An arginine on a strand of our target, an archaeal ArsR family transcriptional regulator, meets the starting binder in three ways: a salt bridge, backbone hydrogen bonds and packing.

Target sequence: MSTDSTRLRRLLAEELEDCCDADVAARIDELEALAAATPTDRERDLAALSTLSDGTRHDIVRYLAAADGELCVCELSPLVDVSDSAISHALSDLRDAGLVTRRKEGTWRHYDATDRAERLLDALDDTRGDR

The starting minibinder, 66 residues long: PSEEELRELFIYYLSFILSEEKINEIKREYYKGNLNKDELFRVVMQIIDSDAEEKYVLKLYDYLFN

Predicted starting complex, target first:
């Protein structure tokens, strides 16, 4: 942080032809306030996005979000072209990322998309084609 | 190694983390049914309960069978 602040100060001084120390200091204060006011959990954000970036995991969470109610591996199997173990692996990864929930009932595991997953998918759908 | 050898190795490694009761049930179904790797996977998933067991099974299965 402090090393970056020193470098930033030097760069701003070079870019501001008519700058004084007060102008550079004011801009540094604004940039530091921006960093402080932009809270994020980068690690969790990247975990969710990277998990969704796989074709199989993406397709599975889309089916779960679209379904009325929960689905099991047996119901997902005809929808995706991968083995039951691959589906189970994908569901475990999706659960770890907070995108899917699981409920075990006897020998059956039932899966559902989380609110987070649905909102992320909605954002993708709502922004598709904004280029 | 042959798929049969890999299936038996799968059961062997599961014996380190699953209860004696669970592993005995897996062995009974495996030998009675002469299960292939996909059928064995399904039986194991039906018998295990905890998240820790599930993650171990998935990791081990992927390692052995790809």

That arginine is target R109. With R102, K104 and R95 it forms a basic patch, beside a target helix carrying D84, S85, S88 and H89. The binder covers both regions with helices 3 and 4 and the loop between them. Every structure and outcome here is a prediction, with no experimental measurement behind it.

## Variant 1

We begin with R42->D, D51->P, K59->D and D62->Y. Binder R42 pairs with target D84, D51 with target R95 and R102, and D62 rests on target H89; K59 has no steady partner. The predicted binding outlook is strongly negative. No reliable pose emerges. Proline may cost salt bridges and distort the start of helix 4, but we cannot separate the edits. The starting design remains the incumbent, our best so far.

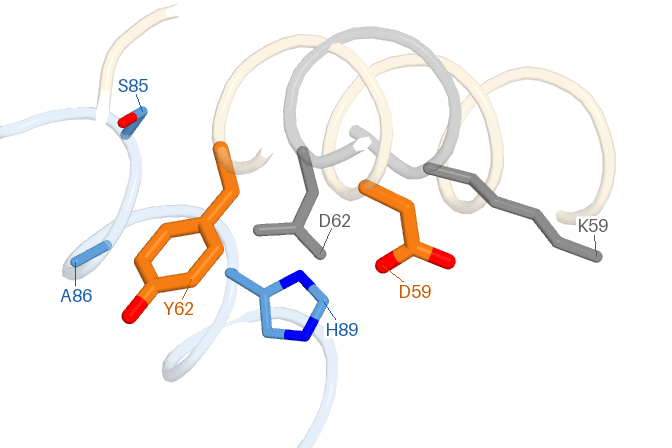
D62->Y and K59->D near target S85, A86 and H89, with old side chains gray, new ones orange and target residues blue. In every panel, a dashed line is a polar contact in that particular model; the text follows the consensus of the predictions, so the two can differ.

## Variant 2

Next come I48->V in the loop and E54->Y in helix 4. Binder I48 makes a backbone hydrogen bond to target R109, and E54 forms salt bridges with target R102 and R109. With these edits in place, predicted binding is much stronger than the incumbent's. Y54 lies against target S92, R102 and R109, and hydrogen-bonds to target Y111 and the S88 backbone. Binder V48 and Q46 gain backbone bonds to target K104. An aromatic ring plausibly suits the flat faces of arginines, though the loop may contribute too. Both edits carry forward.

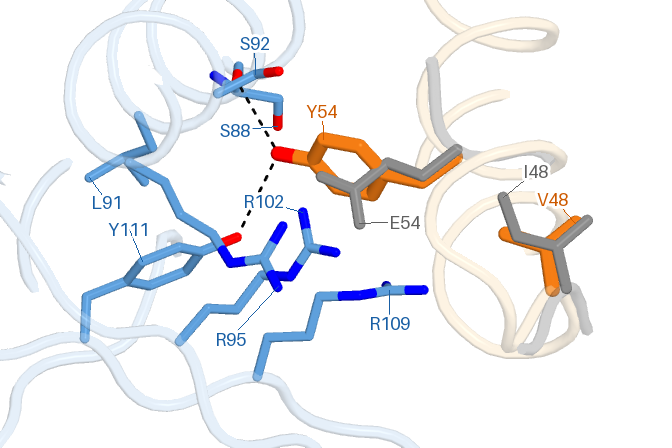
E54->Y and I48->V with target S88, S92, R102, R109 and Y111.

## Variant 3

Consider D38->E, D49->E, K55->D and L58->I. Binder D38 has no steady contact, D49 pairs with target K104, K55 with target D96, and L58 touches target S88 and H89. With these edits, predicted affinity rises. The pose shifts: E38 reaches target S83 and S85, E49 meets target T107 and R109, and D55 pairs with target R102, while I58 keeps leucine's partners. Binder D51 also gains a salt bridge to target R109. Longer reach at 38 and another acid near the basic patch probably help. This becomes the incumbent.

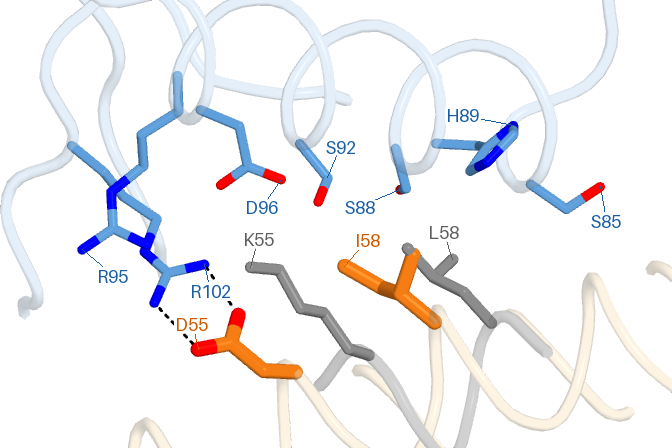
L58->I and K55->D with target S88, H89, D96 and R102.

## Variant 4

The edits are S50->H, D51->G, Y54->F and D62->G. Binder S50 bonds to target R109, D51 and Y54 both engage target R102 and R109, Y54 bonds to target Y111, and D62 to target H89. The computed outlook for binding is strongly negative, with no dependable pose. Stripping polar groups while putting flexible glycines into helix 4 is a likely cause.

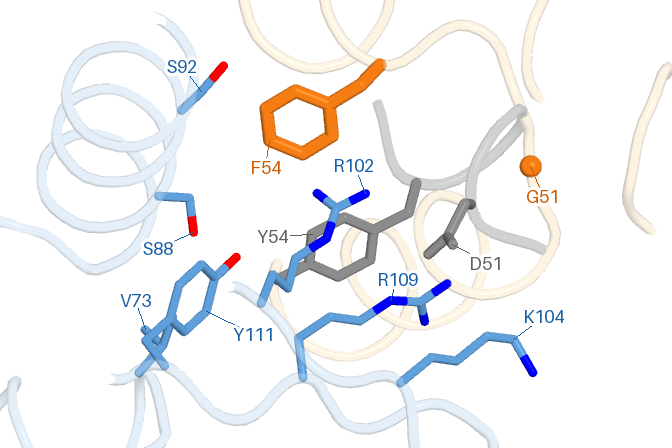
Y54->F and D51->G overlaid on the incumbent's pose, with target R102, R109 and Y111.

## Variant 5

Now take E38->I, V48->A, Y61->E and D62->N. Binder E38 contacts target S83 and S85, V48 grazes target T107 and R109, Y61 rests on target S85, and D62 bonds to target H89. With these in place, modelled binding is much weaker. I38 loses the serines, E61 bonds to target H89, N62 keeps only packing, and binder F41 leaves target S88. Isoleucine's side chain cannot hydrogen-bond, which may explain part of the loss.

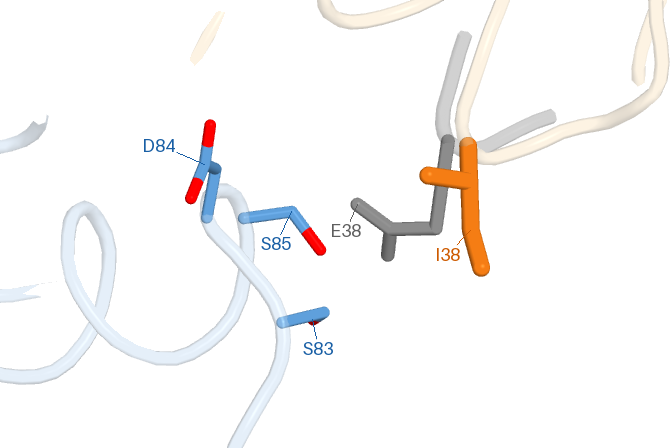
E38->I with target S83, D84 and S85.

## Variant 6

F41->Y and Y54->K alter two aromatics. Binder F41 covers target D84, S85 and S88, while Y54 contacts target R102, R109 and Y111. With this pair, expected affinity falls sharply. The pose is uncertain. Lysine beside two arginines should be repelled, though the added hydroxyl at 41 may also cost something.

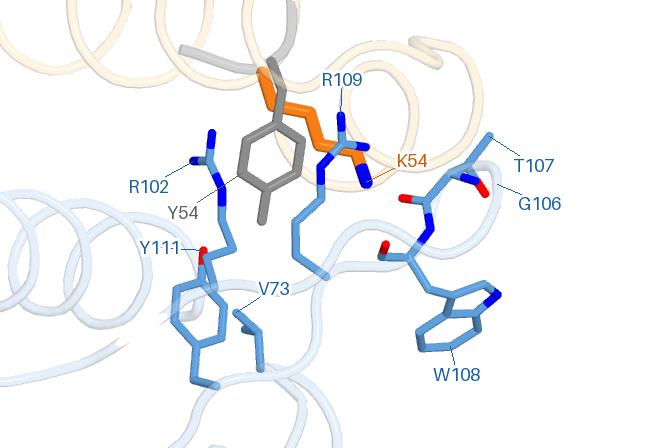
Y54->K overlaid on the incumbent's pose, with target R102, R109 and Y111.

## Variant 7

Here we have E38->Q, E49->K, Y54->F and D55->E. Binder E38 contacts target S83 and S85, E49 target T107 and R109, Y54 target R102, R109 and Y111, and D55 target R102. The predicted binding outlook is very poor, and no trustworthy pose results. Losing two acids and adding a lysine probably weakens attraction to the basic patch.

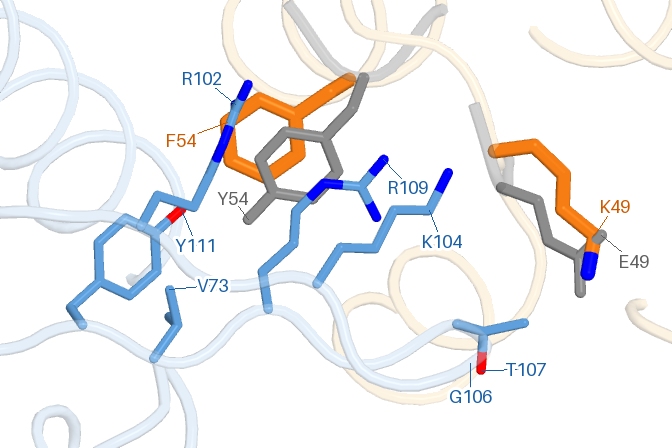
E49->K and Y54->F with target R102, T107, R109 and Y111.

## Variant 8

Among S15->R, I23->M and S50->D, only S50 has a steady partner, target R109, through a backbone hydrogen bond. With these in place, predicted binding is about the same as the incumbent's. D50 keeps that bond, and R15 and M23 stay off the target, so the interface presumably changes little. The edits are not kept.

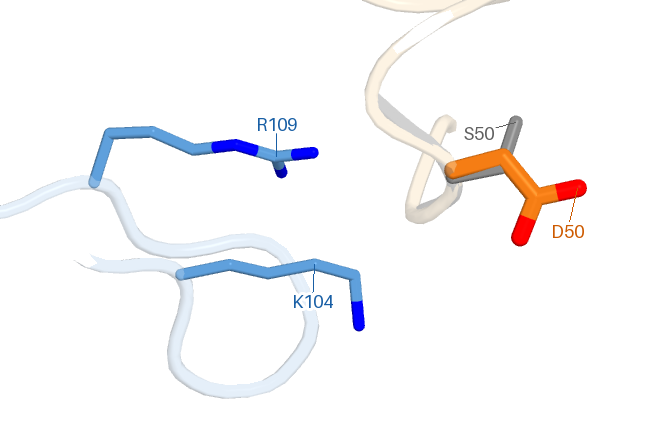
S50->D with target K104 and R109.

## Variant 9

S50->D returns alongside R28->D and N36->D. Again, only S50 has a steady contact, with target R109. With this set, computed affinity rises. D28 and D36 stay off the target, and D50 merely brushes target K104 and R109. Binder R42 gains packing against target D84, while D62 loses its hydrogen bond to target H89. These contacts do not explain the gain; longer-range electrostatics might. All three edits join the incumbent.

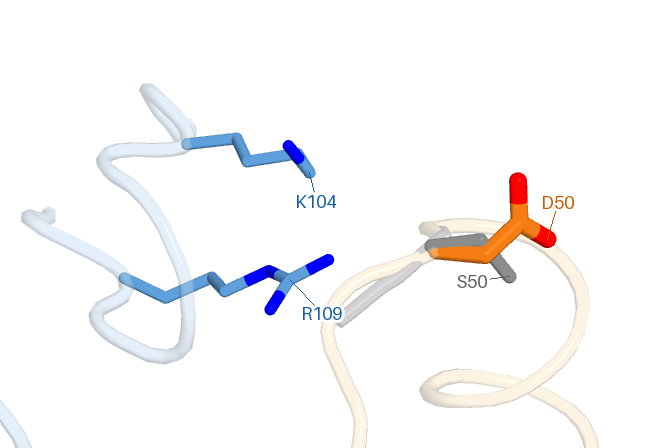
S50->D beside target K104 and R109.

## Variant 10

D51->E, I58->V and Y61->F all sit in helix 4. Binder D51 pairs with target R102 and R109, I58 touches target S88, and Y61 target S85. The modelled binding outlook is negative. All three positions keep those partners, and small gains elsewhere accompany the loss of binder E49's contact with target G106. The contacts offer no clear explanation.

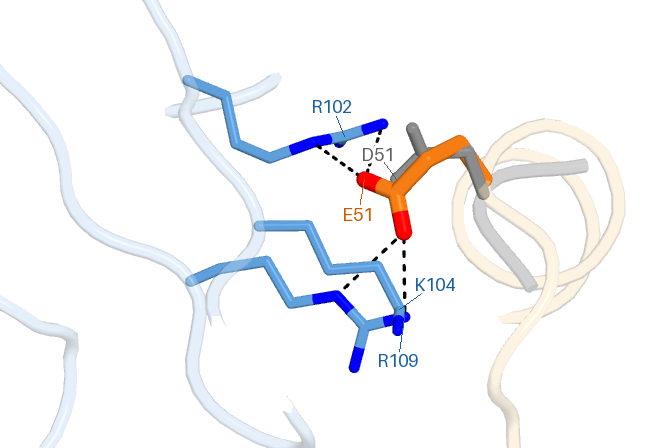
D51->E with target R102, K104 and R109.

## Variant 11

Consider E38->K, R42->K and D50->H. Binder E38 bonds to target S83 and S85, R42 leans on target D84, and D50 grazes target K104 and R109. With these in place, expected binding is far weaker, and the binder cannot be placed reliably. Losing the carboxylate at the serines and adding positive charge are both plausible causes.

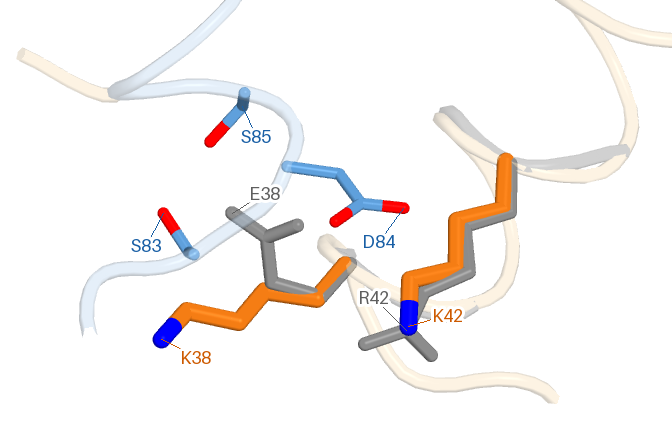
E38->K and R42->K overlaid on the incumbent's pose, with target S83, D84 and S85.

## Variant 12

Next are V48->W, E49->K and Y54->F. Binder V48 brushes target T107 and R109, E49 contacts target G106, T107 and R109, and Y54 lies against target R102 and R109. With these edits, predicted affinity falls steeply. No convincing pose appears; bulk and positive charge may disrupt the loop. Notice that F54 has never appeared alone, so its own cost is unknown.

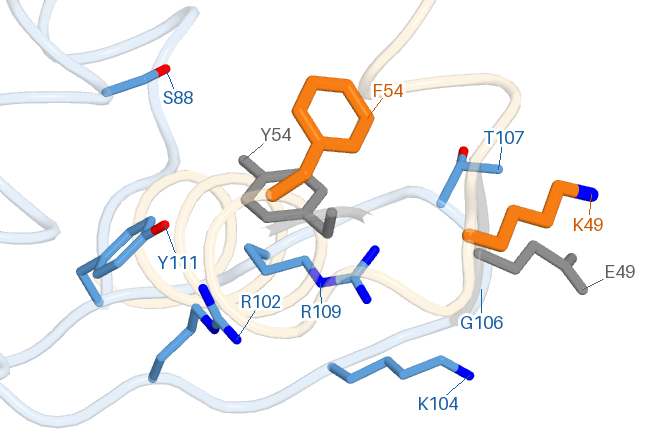
Y54->F and E49->K overlaid on the incumbent's pose, with target R102, G106, T107 and R109.

## Variant 13

Take F41->Y, I47->Y, D50->G and D55->G. Binder F41 covers target D84, S85 and S88, I47 and D50 make only glancing contacts, and D55 pairs with target R95 and R102. The computed binding outlook is strongly negative, with the pose unresolved. Glycine at 55 cannot form salt bridges and may loosen the helix, while the tyrosines may crowd the interface.

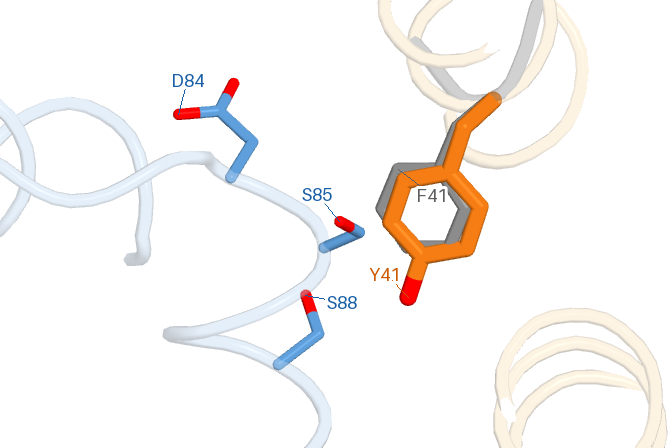
F41->Y overlaid on the incumbent's pose, with target D84, S85 and S88.

## Variant 14

E38->D, E49->D and Y54->E restore three starting residues. Binder E38 bonds to target S83 and S85, E49 meets target G106, T107 and R109, and Y54 target R102 and R109. With these in place, modelled binding is much weaker, and no pose is dependable. Negative charge alone seems insufficient: reach and shape probably matter too.

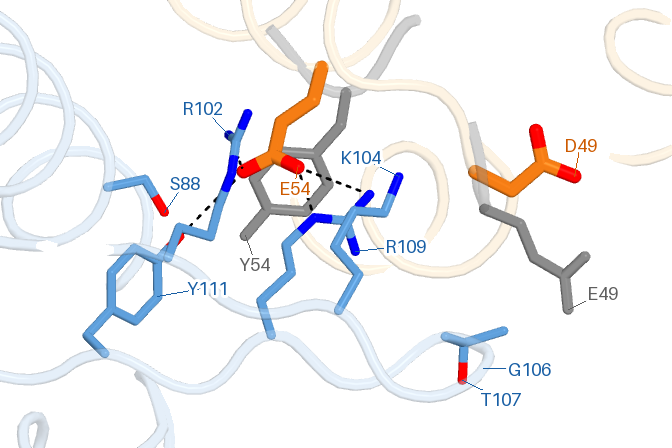
Y54->E and E49->D with target R102, G106, T107 and R109.

## Variant 15

E49->D and Y54->E now accompany L9->A. The first two positions have the partners just described; binder L9, in helix 1, has no steady one. With these edits, expected affinity falls sharply. E54 forms salt bridges with target R102 and R109 and bonds to target Y111, but binder D51 loses its bridge to R109. D49 switches to target K104, and binder F41 and R42 leave target D84. Perhaps the acids compete for one arginine; alanine at 9 may also weaken the fold.

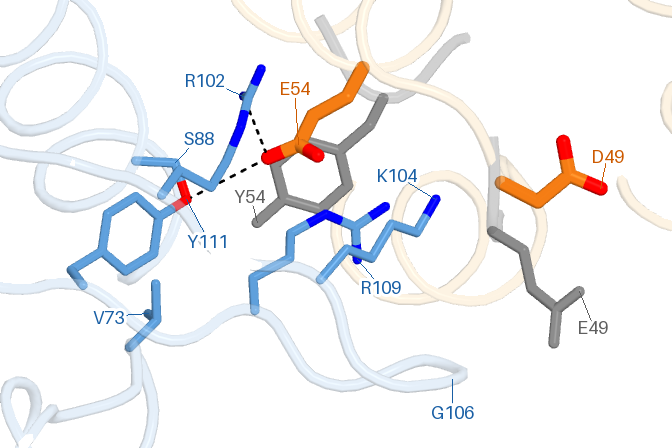
Y54->E and E49->D with target R102, K104, R109 and Y111.

## Variant 16

Here the edits are F41->Y, R42->E, I47->L and D62->E. Binder F41 covers target D84, S85 and S88, R42 touches target D84, I47 grazes target T107, and D62 rests on target H89. The predicted binding outlook is negative. Y41 bonds to target S88 but leaves D84, while L47 and E62 keep the old contacts. E42 now sits near target D84, so repulsion likely contributes.

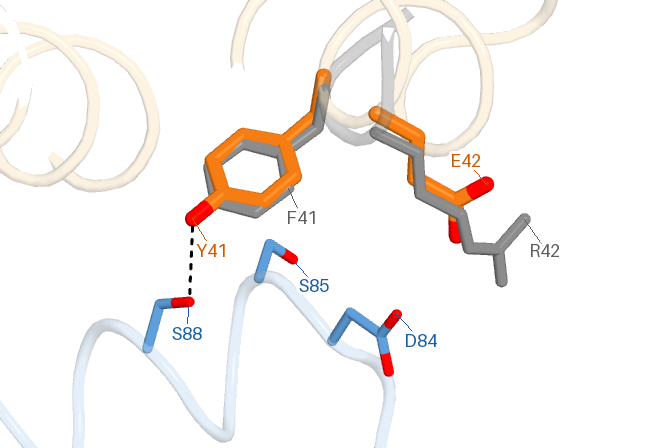
F41->Y and R42->E with target D84, S85 and S88.

## What this target wants

The best design is variant 9, predicted to bind far better than the start. It carries R28->D, N36->D, D38->E, I48->V, D49->E, S50->D, E54->Y, K55->D and L58->I.

Final sequence: PSEEELRELFIYYLSFILSEEKINEIKDEYYKGNLDKEELFRVVMQIVEDDAEYDYVIKLYDYLFN

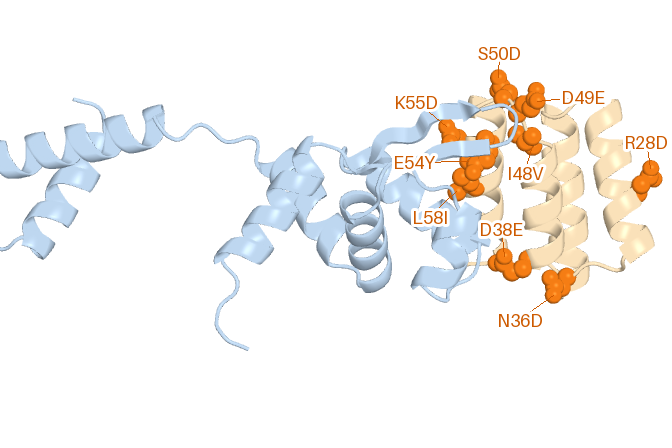
The final complex, with the target pale blue, the binder pale orange and side chains that differ from the start as orange spheres.

At the target's basic patch, the predictions favor an aromatic ring flanked by acids: binder Y54 against target R102 and R109, D51 pairing with both, and D55 pairing with target R95 and R102. They favor glutamate's reach at binder 49, beside target G106 and T107, and at 38, bonding to target S83 and S85. Along the target helix, they favor packing by binder F41, I58 and Y61, with R42 against target D84 and D62 against target H89.

The predictions disfavor lysine at binder 38, 49 or 54, glutamate in place of Y54, tyrosine at 41, an acid at 42, and glycine or proline in helix 4. Because every variant combines edits, each of these preferences remains an inference.